Mutating a helical minibinder against a Clostridium phBC6A51 family helix-turn-helix protein

The site on this phBC6A51 family helix-turn-helix protein from Clostridium posed a problem of mixed chemistry. Its helices carried leucines, alanines and aromatic rings among acidic and basic side chains, so a binder had to cover nonpolar surface while accommodating the charges nearby. The starting binder was a two-helix protein of 79 residues. All structures and binding outcomes here were computed, not measured.

Target sequence: MTKLETLTQQEQDFIYEVSRKFITGKSMDKIAEEIGISRRTAFNWAKKFKELIQEQKVEEFSTIEDKVLSVSNELLGSNKLGDRLKGAELYFKTADILQKRAESKPKANKELNTEDILRELGL

Starting binder sequence: SDEEEEEREIRRIAQEIRMARRIIQILKRLLRQLRASGGSDKEDRRDIRRIRDLLNKGAKLLKKFIRRYRREMRRMRRS

Predicted complex (target, then binder):
Amino acid sequence: MTKLETLTQQEQDFIYEVSRKFITGKSMDKIAEEIGISRRTAFNWAKKFKELIQEQKVEEFSTIEDKVLSVSNELLGSNKLGDRLKGAELYFKTADILQKRAESKPKANKELNTEDILRELGL
Amino acid sequence: SDEEEEEREIRRIAQEIRMARRIIQILKRLLRQLRASGGSDKEDRRDIRRIRDLLNKGAKLLKKFIRRYRREMRRMRRS
Repeated sequence: MTKLETLTQQEQDFIYEVSRKFITGKSMDKIAEEIGISRRTAFNWAKKFKELIQEQKVEEFSTIEDKVLSVSNELLGSNKLGDRLKGAELYFKTADILQKRAESKPKANKELNTEDILRELGL
Repeated sequence: SDEEEEEREIRRIAQEIRMARRIIQILKRLLRQLRASGGSDKEDRRDIRRIRDLLNKGAKLLKKFIRRYRREMRRMRRS
């Protein structure tokens, strides 16, 4: 069984950077360049480490709330209107993503019906 | 345990509600300030529109968070 810790540092850095693409917006080409691997190697590693990347992505997403709140609070405290609007926008975009992930999880049907909730909210 | 996980989820939703309410209040204050300072030039009108859009998005998210919070509270109480 492959654990993240048993991989080379270069492989670990790749998994970490790919798992954070949804935050950073970096392309696969940019990640490959920064790590020092070819585009072909990056593609092969994305396939090879698919499960580890997904596991790391879940871990990164679970910690993102604290980071978003910290960045949003800093921006909201700025004396510049533009920064405060960026802080609000960052929080709402991230919170919307987190809410949509929660709505898509399998749930017990005793009191909840995800499809009804989405319909009620016009989604 | 399932109970500890459920309690953590409820606390997360409560934190999201508090944060959303705080941001909405900040946006309302900014809107009032822009309108009080004239609010008639091109840059101010753009900022006012942006704040209104953000308030609308925030209100929709807050409604979702509150509804989800109520569901999770009912589930924990097993009513």

Each design was made by mutating the best design so far and was compared with it. Mutations always refer to the binder, and they were carried forward only where stated.

Design 1. With p.Met19Lys, the modelled interaction got weaker. Met19, on the binder's first helix, had rested against target Leu69 and Tyr91. The mutant could not be placed reliably, but a charged amine was probably a poor substitute for a nonpolar thioether beside those residues.

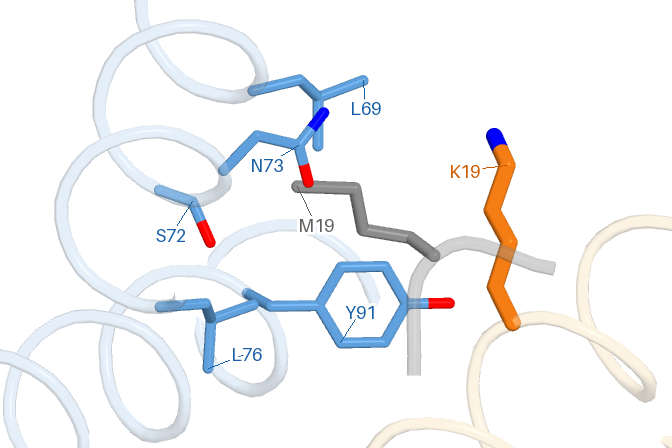
The p.Met19Lys site with target Leu69, Ser72, Asn73, Leu76 and Tyr91, with the old side chain in gray, the new one in orange and target residues in blue. Only one of the repeated predictions is pictured each time, with dashes for its possible hydrogen bonds; the text goes by what most predictions agree on, which may be fewer bonds.

Design 2. The pair p.Ile26Leu/p.Lys64Gln left the modelled interface about the same. Binder Ile26 had packed against target Leu76, and Lys64, on the second helix, against target Gln99. Both replacements only grazed the target, and binder Leu34 lost its contact with target Leu81, suggesting that these contacts contributed little.

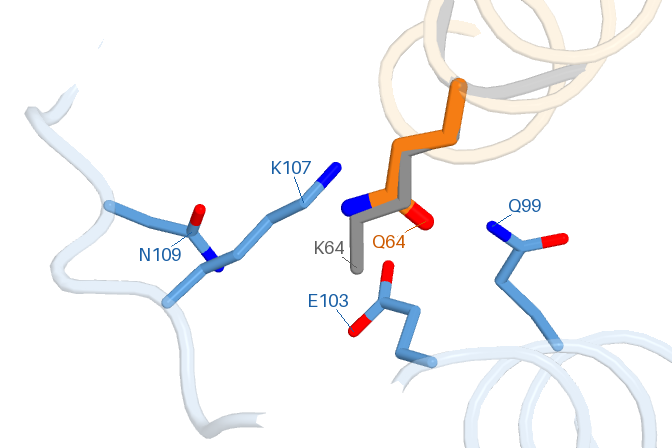
The p.Lys64Gln site with target Gln99, Glu103, Lys107 and Asn109, the old binder laid onto the new pose.

Design 3. The p.Gly58Asp mutant was expected to be a weaker binder. Gly58, on the binder's second helix, had lain just within reach of target Phe92. No dependable pose emerged; there may have been little room for a side chain, especially a charged one, beside that ring.

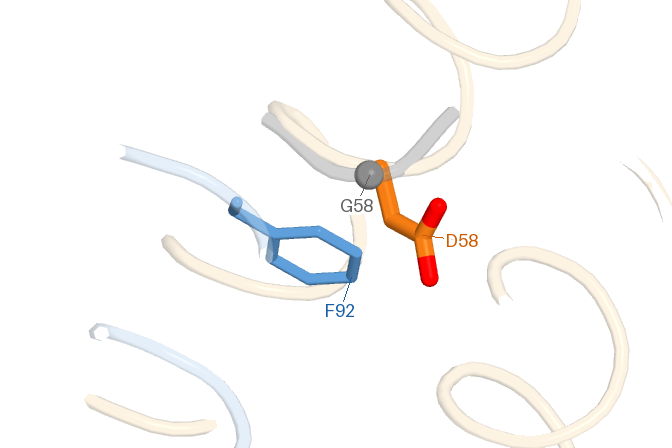
The p.Gly58Asp mutant laid onto the earlier pose, beside target Phe92.

Design 4. After p.Ala20Val/p.Leu27Glu, the modelled interface deteriorated. Binder Ala20 had skimmed target Tyr91, while Leu27 had covered target Ala88 and Phe92. The new contacts were uncertain. Burying a carboxylate on that nonpolar patch seemed the likelier cost, although the mutations were not separated.

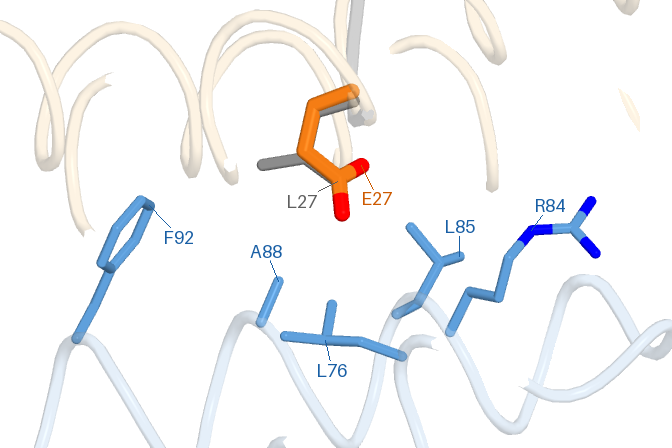
The p.Leu27Glu site with target Leu76, Arg84, Leu85, Ala88 and Phe92.

Design 5. Combining p.Leu27Ala/p.Arg67Ala made the modelled interaction weaker, with no reliable placement. Binder Arg67 had made no lasting target contact, so suspicion fell on Ala27, whose methyl group was probably too short to replace leucine over target Ala88 and Phe92.

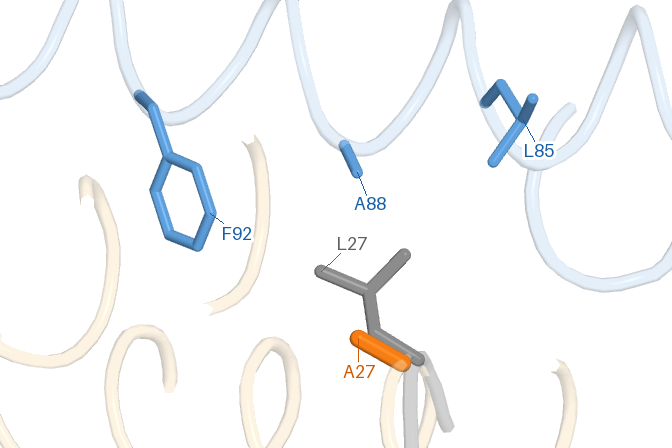
The p.Leu27Ala site laid onto the earlier pose, with target Leu85, Ala88 and Phe92.

Design 6. A weaker binder was expected from p.Phe65Glu/p.Arg71Lys. Binder Phe65 had lain against target Ala95 and Gln99, and Arg71 near the like charge of target Lys107. Lysine preserved that charge, so glutamate beside a nonpolar alanine was the more plausible liability, though the pose was unresolved and neither mutation was isolated.

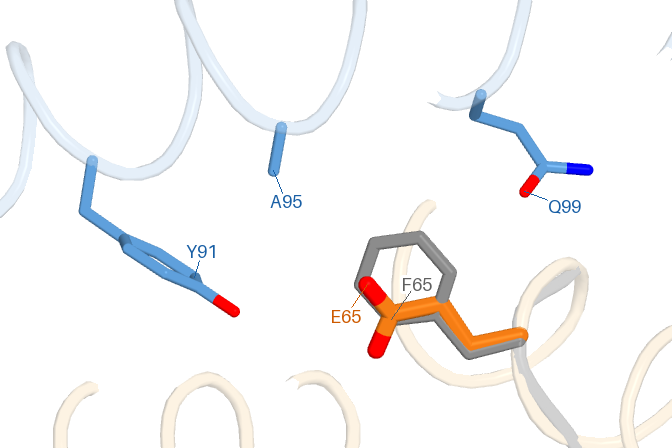
The p.Phe65Glu site laid onto the earlier pose, with target Tyr91, Ala95 and Gln99.

Design 7. The modelled interface deteriorated with p.Ala20Tyr. Binder Ala20 had only brushed target Tyr91, and a large phenol ring may have overfilled the space between them. The model offered no trustworthy arrangement to confirm this.

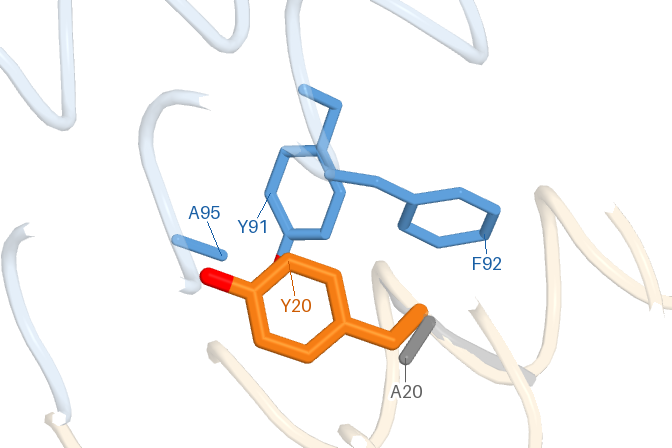
The p.Ala20Tyr mutant laid onto the earlier pose, with target Tyr91, Phe92 and Ala95.

Design 8. With p.Ile26Asp/p.Leu61Val, the modelled interaction was essentially unchanged. Binder Asp26 traded packing on target Leu76 for a salt bridge to target Arg84. Val61 still met target Phe92 and Ala95, but no longer Asp96. The binder shifted, losing its Leu34 contact with target Leu81 and its Arg68 hydrogen bond to target Gln99. Gains and losses may have cancelled.

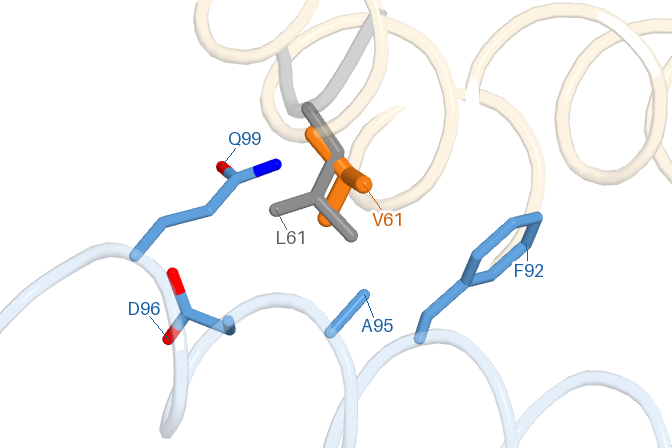
The p.Leu61Val site with target Phe92, Ala95, Asp96 and Gln99, the old binder laid onto the new pose.

Design 9. The p.Glu16Thr/p.Ile23Asn mutant was expected to be a weaker binder. Binder Glu16 had made a backbone hydrogen bond with target Tyr91 while sitting near acidic target Glu65. Ile23 had nestled among target Leu76, Ala88, Tyr91 and Phe92. A polar amide probably suited that hydrophobic cluster poorly, but the pose was uncertain and threonine could also have contributed.

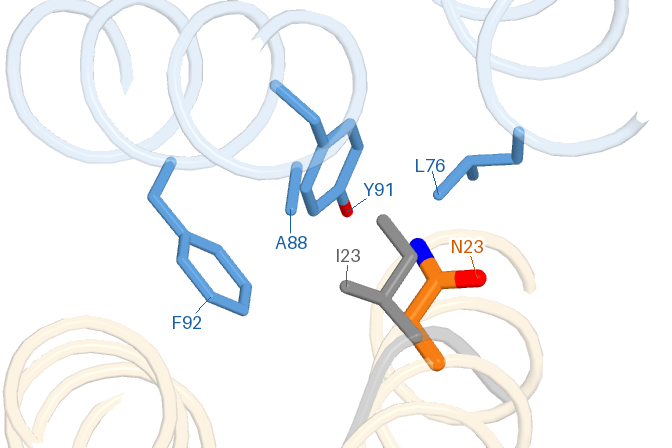
The p.Ile23Asn site laid onto the earlier pose, with target Leu76, Ala88, Tyr91 and Phe92.

Design 10. With p.Ala20Ile, the modelled interface improved, and the mutation was kept. Binder Ile20 lightly touched target Phe92 as well as Tyr91, and binder Glu16 exchanged its backbone hydrogen bond with target Tyr91 for a side-chain one. Isoleucine plausibly filled space that alanine left empty, without the bulk of tyrosine.

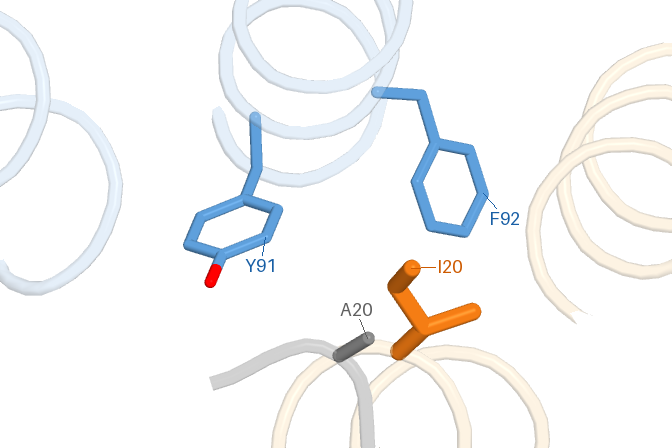
The p.Ala20Ile site with target Tyr91 and Phe92.

Design 11. The pair p.Ile23Val/p.Ile24Phe made the modelled interaction much weaker, and no credible pose remained. Valine removed a carbon from the binder's contact with target Leu76, Ala88, Tyr91 and Phe92, while phenylalanine added bulk where Ile24 had grazed target Phe92. A cavity, crowding or both could have been responsible.

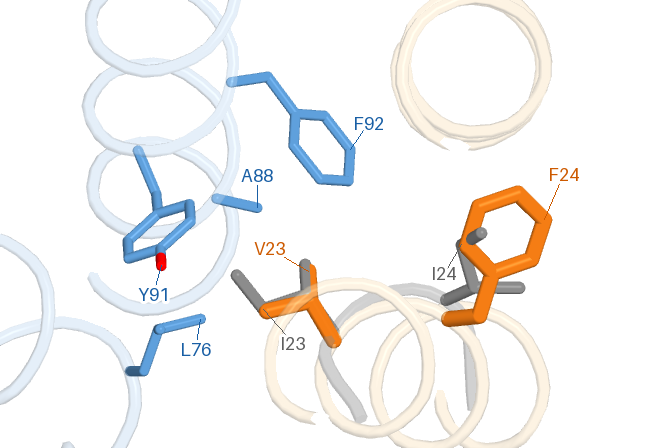
The p.Ile23Val/p.Ile24Phe mutant laid onto the earlier pose, with target Leu76, Ala88, Tyr91 and Phe92.

Design 12. Following p.Leu54Ile, the modelled interface deteriorated. Both isomers contacted target Leu85, Glu89 and Phe92, but the binder moved: its Arg71 gained a salt bridge to target Glu103 and its Arg68 lost the hydrogen bond to target Gln99. Branching nearer the backbone may have altered how the helix seated.

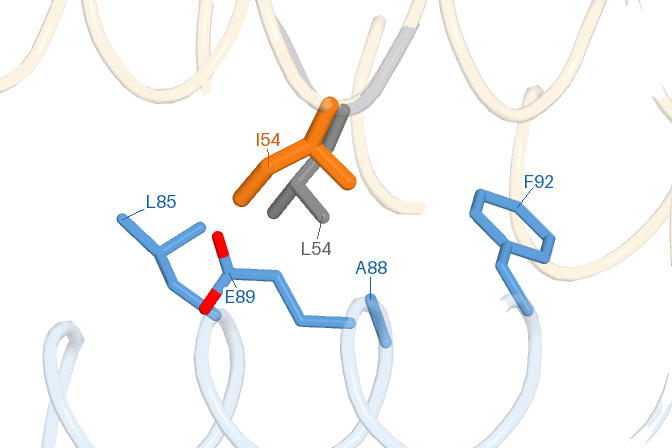
The p.Leu54Ile site with target Leu85, Ala88, Glu89 and Phe92, the old binder laid onto the new pose.

Design 13. A much weaker binder was expected from p.Leu34Tyr. Binder Leu34 had leaned on target Leu81, and the mutant's position was unresolved. Because designs 2 and 8 lost that contact without a net penalty, tyrosine's bulk or hydroxyl seemed a likelier cause than lost packing.

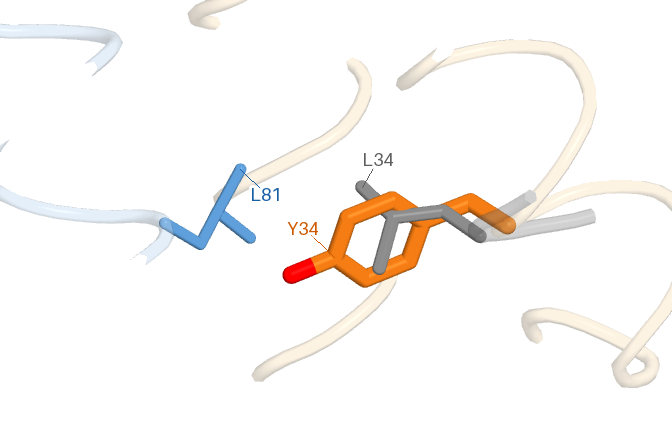
The p.Leu34Tyr mutant laid onto the earlier pose, beside target Leu81.

Design 14. With p.Ile26Ala/p.Leu61Glu, the modelled interface deteriorated sharply, leaving no dependable pose. Binder Ile26 by then only skimmed target Arg84, whereas Leu61 sat against target Phe92, Ala95 and Asp96. Glutamate would have brought charge onto nonpolar surface and next to another acid, a likely though unisolated cause.

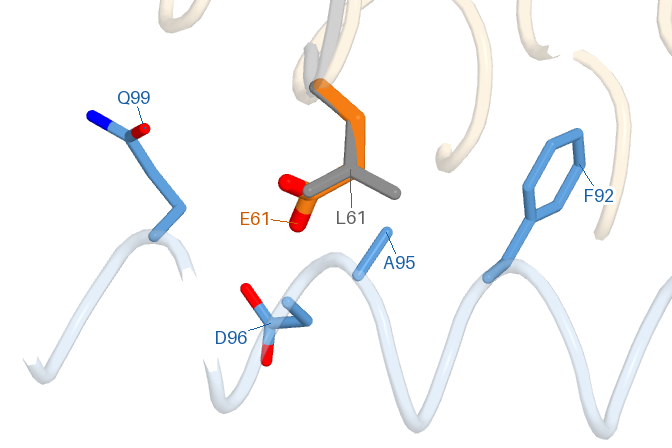
The p.Leu61Glu site laid onto the earlier pose, with target Phe92, Ala95, Asp96 and Gln99.

Design 15. The p.Glu16Arg/p.Lys57Phe mutant was expected to be a stronger binder and became the best design so far. Binder Arg16 replaced the hydrogen bond to target Tyr91 with a salt bridge to target Glu65. Where Lys57 had brushed target Phe92, phenylalanine lay against target Phe92, Lys93 and Asp96. Binder Ile20 also settled onto target Tyr91. Charge pairing and added burial could both have helped.

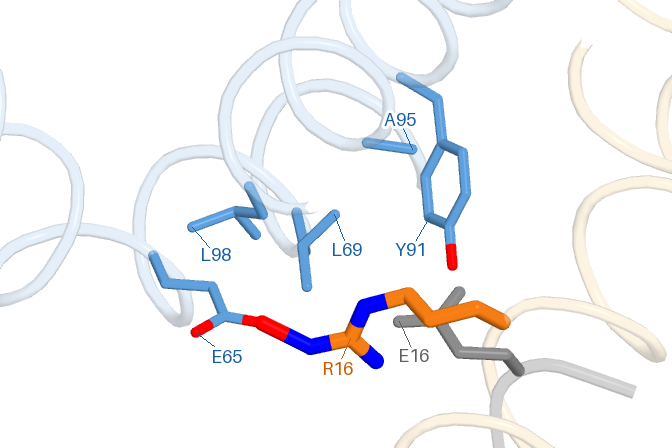
The p.Glu16Arg site with target Glu65, Leu69, Tyr91, Ala95 and Leu98.

Design 16. The modelled interaction got weaker with p.Leu30Trp. Leucine had contacted target Leu81, and tryptophan reached target Arg84 and Leu85 too. However, binder Leu27 lost its packing on target Ala88, as did binder Leu34 on target Leu81. The indole apparently gained contacts at its neighbours' expense.

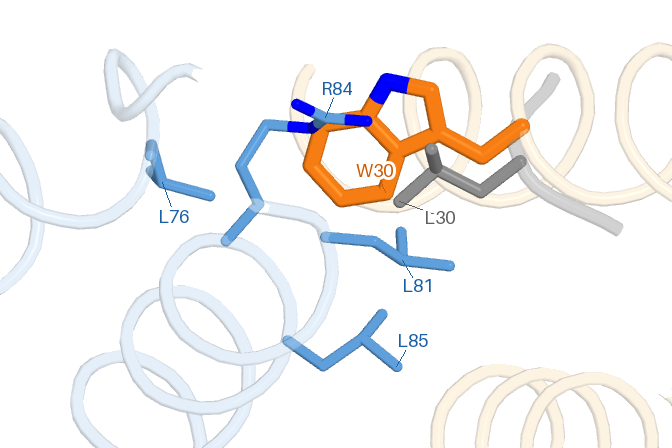
The p.Leu30Trp site with target Leu76, Leu81, Arg84 and Leu85.

Design 17. After p.Tyr69His, the modelled interface improved, and the mutation was carried forward. Neither residue at this second-helix position touched the target consistently. The pose shifted, but the contacts did not explain the gain.

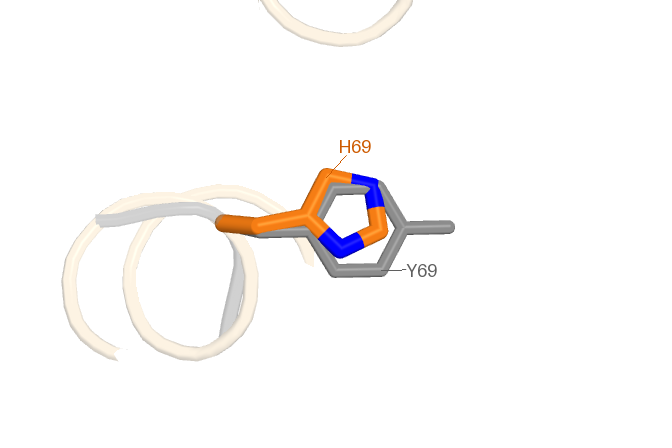
The p.Tyr69His site, the old binder laid onto the new pose, with no target residue near enough to draw.

Design 18. Together, p.Ile51Leu/p.Asn56Phe made the modelled interaction weaker. Binder position 51 stayed against target Leu85. Phe56 contacted target Thr114 and Ile117 but gave up asparagine's hydrogen bond to Thr114. As the binder shifted, its Lys28 gained packing and a backbone hydrogen bond with target Leu121, and its Leu31 met target Leu123. The lost polar contact or altered seating may have outweighed these additions.

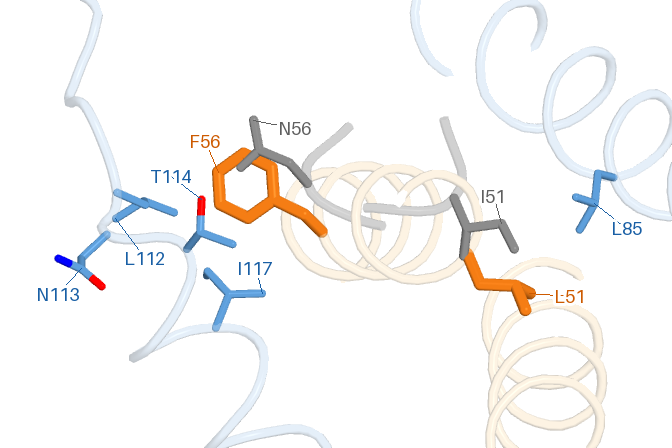
The p.Ile51Leu/p.Asn56Phe sites with target Leu85, Leu112, Asn113, Thr114 and Ile117.

Design 19. With p.Lys64Arg/p.Phe65Thr, the modelled interaction got stronger, and both mutations were kept. Binder Arg64 exchanged packing on target Gln99 for a salt bridge to target Asp96. Thr65 only grazed target Gln99, giving up the ring's contact with target Ala95, and binder Phe57 lost its contact with target Lys93. The salt bridge plausibly outweighed those losses, though neither mutation was tested alone.

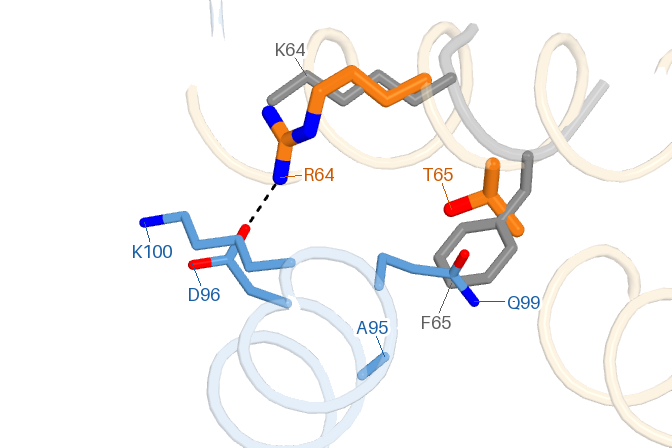
The p.Lys64Arg/p.Phe65Thr sites with target Ala95, Asp96, Gln99 and Lys100.

Design 19 was the best overall, carrying p.Glu16Arg/p.Ala20Ile/p.Lys57Phe/p.Lys64Arg/p.Phe65Thr/p.Tyr69His. Its interface was modelled with confidence, and it was expected to be a much stronger binder than the starting design.

Final binder sequence: SDEEEEEREIRRIAQRIRMIRRIIQILKRLLRQLRASGGSDKEDRRDIRRIRDLLNFGAKLLKRTIRRHRREMRRMRRS

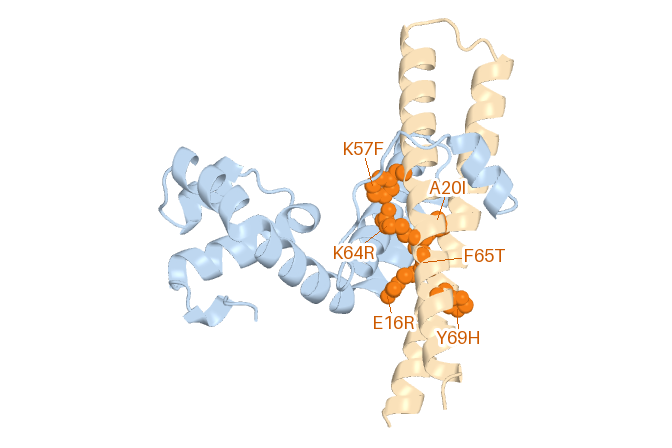
The whole final complex, with the target in pale blue, the binder in pale orange and side chains that differ from the start as orange spheres.

The predictions favored a closely fitted nonpolar core around target Ala88, Tyr91 and Phe92. The binder supplied it with Met19, Ile20, Ile23 and Leu27 on one helix and Leu54, Phe57 and Leu61 on the other, while its Leu30 and Ile51 covered target Leu81 and Leu85. Around that core they favored complementary polar groups: binder arginines 16, 50, 64 and 71 paired with target Glu65, Glu89, Asp96 and Glu103, respectively, and binder Asn56 and Arg68 hydrogen-bonded to target Thr114 and Gln99. In the final model, binder Ile24, Ala59 and Leu62 also met hydrophobic residues near the target's C-terminus.

The predictions disfavored designs that put charged or polar groups at binder positions 19, 23, 27, 58 or 61, shortened 23 or 27, or placed glutamate at 65, although several of these mutations were seen only in pairs. They also disfavored large aromatics at 20, 30 and 34, and isoleucine at 54. Positions 26 and 64 appeared more adaptable. Overall, the models preferred side chains that matched the local space and charge over those that simply touched more of the target.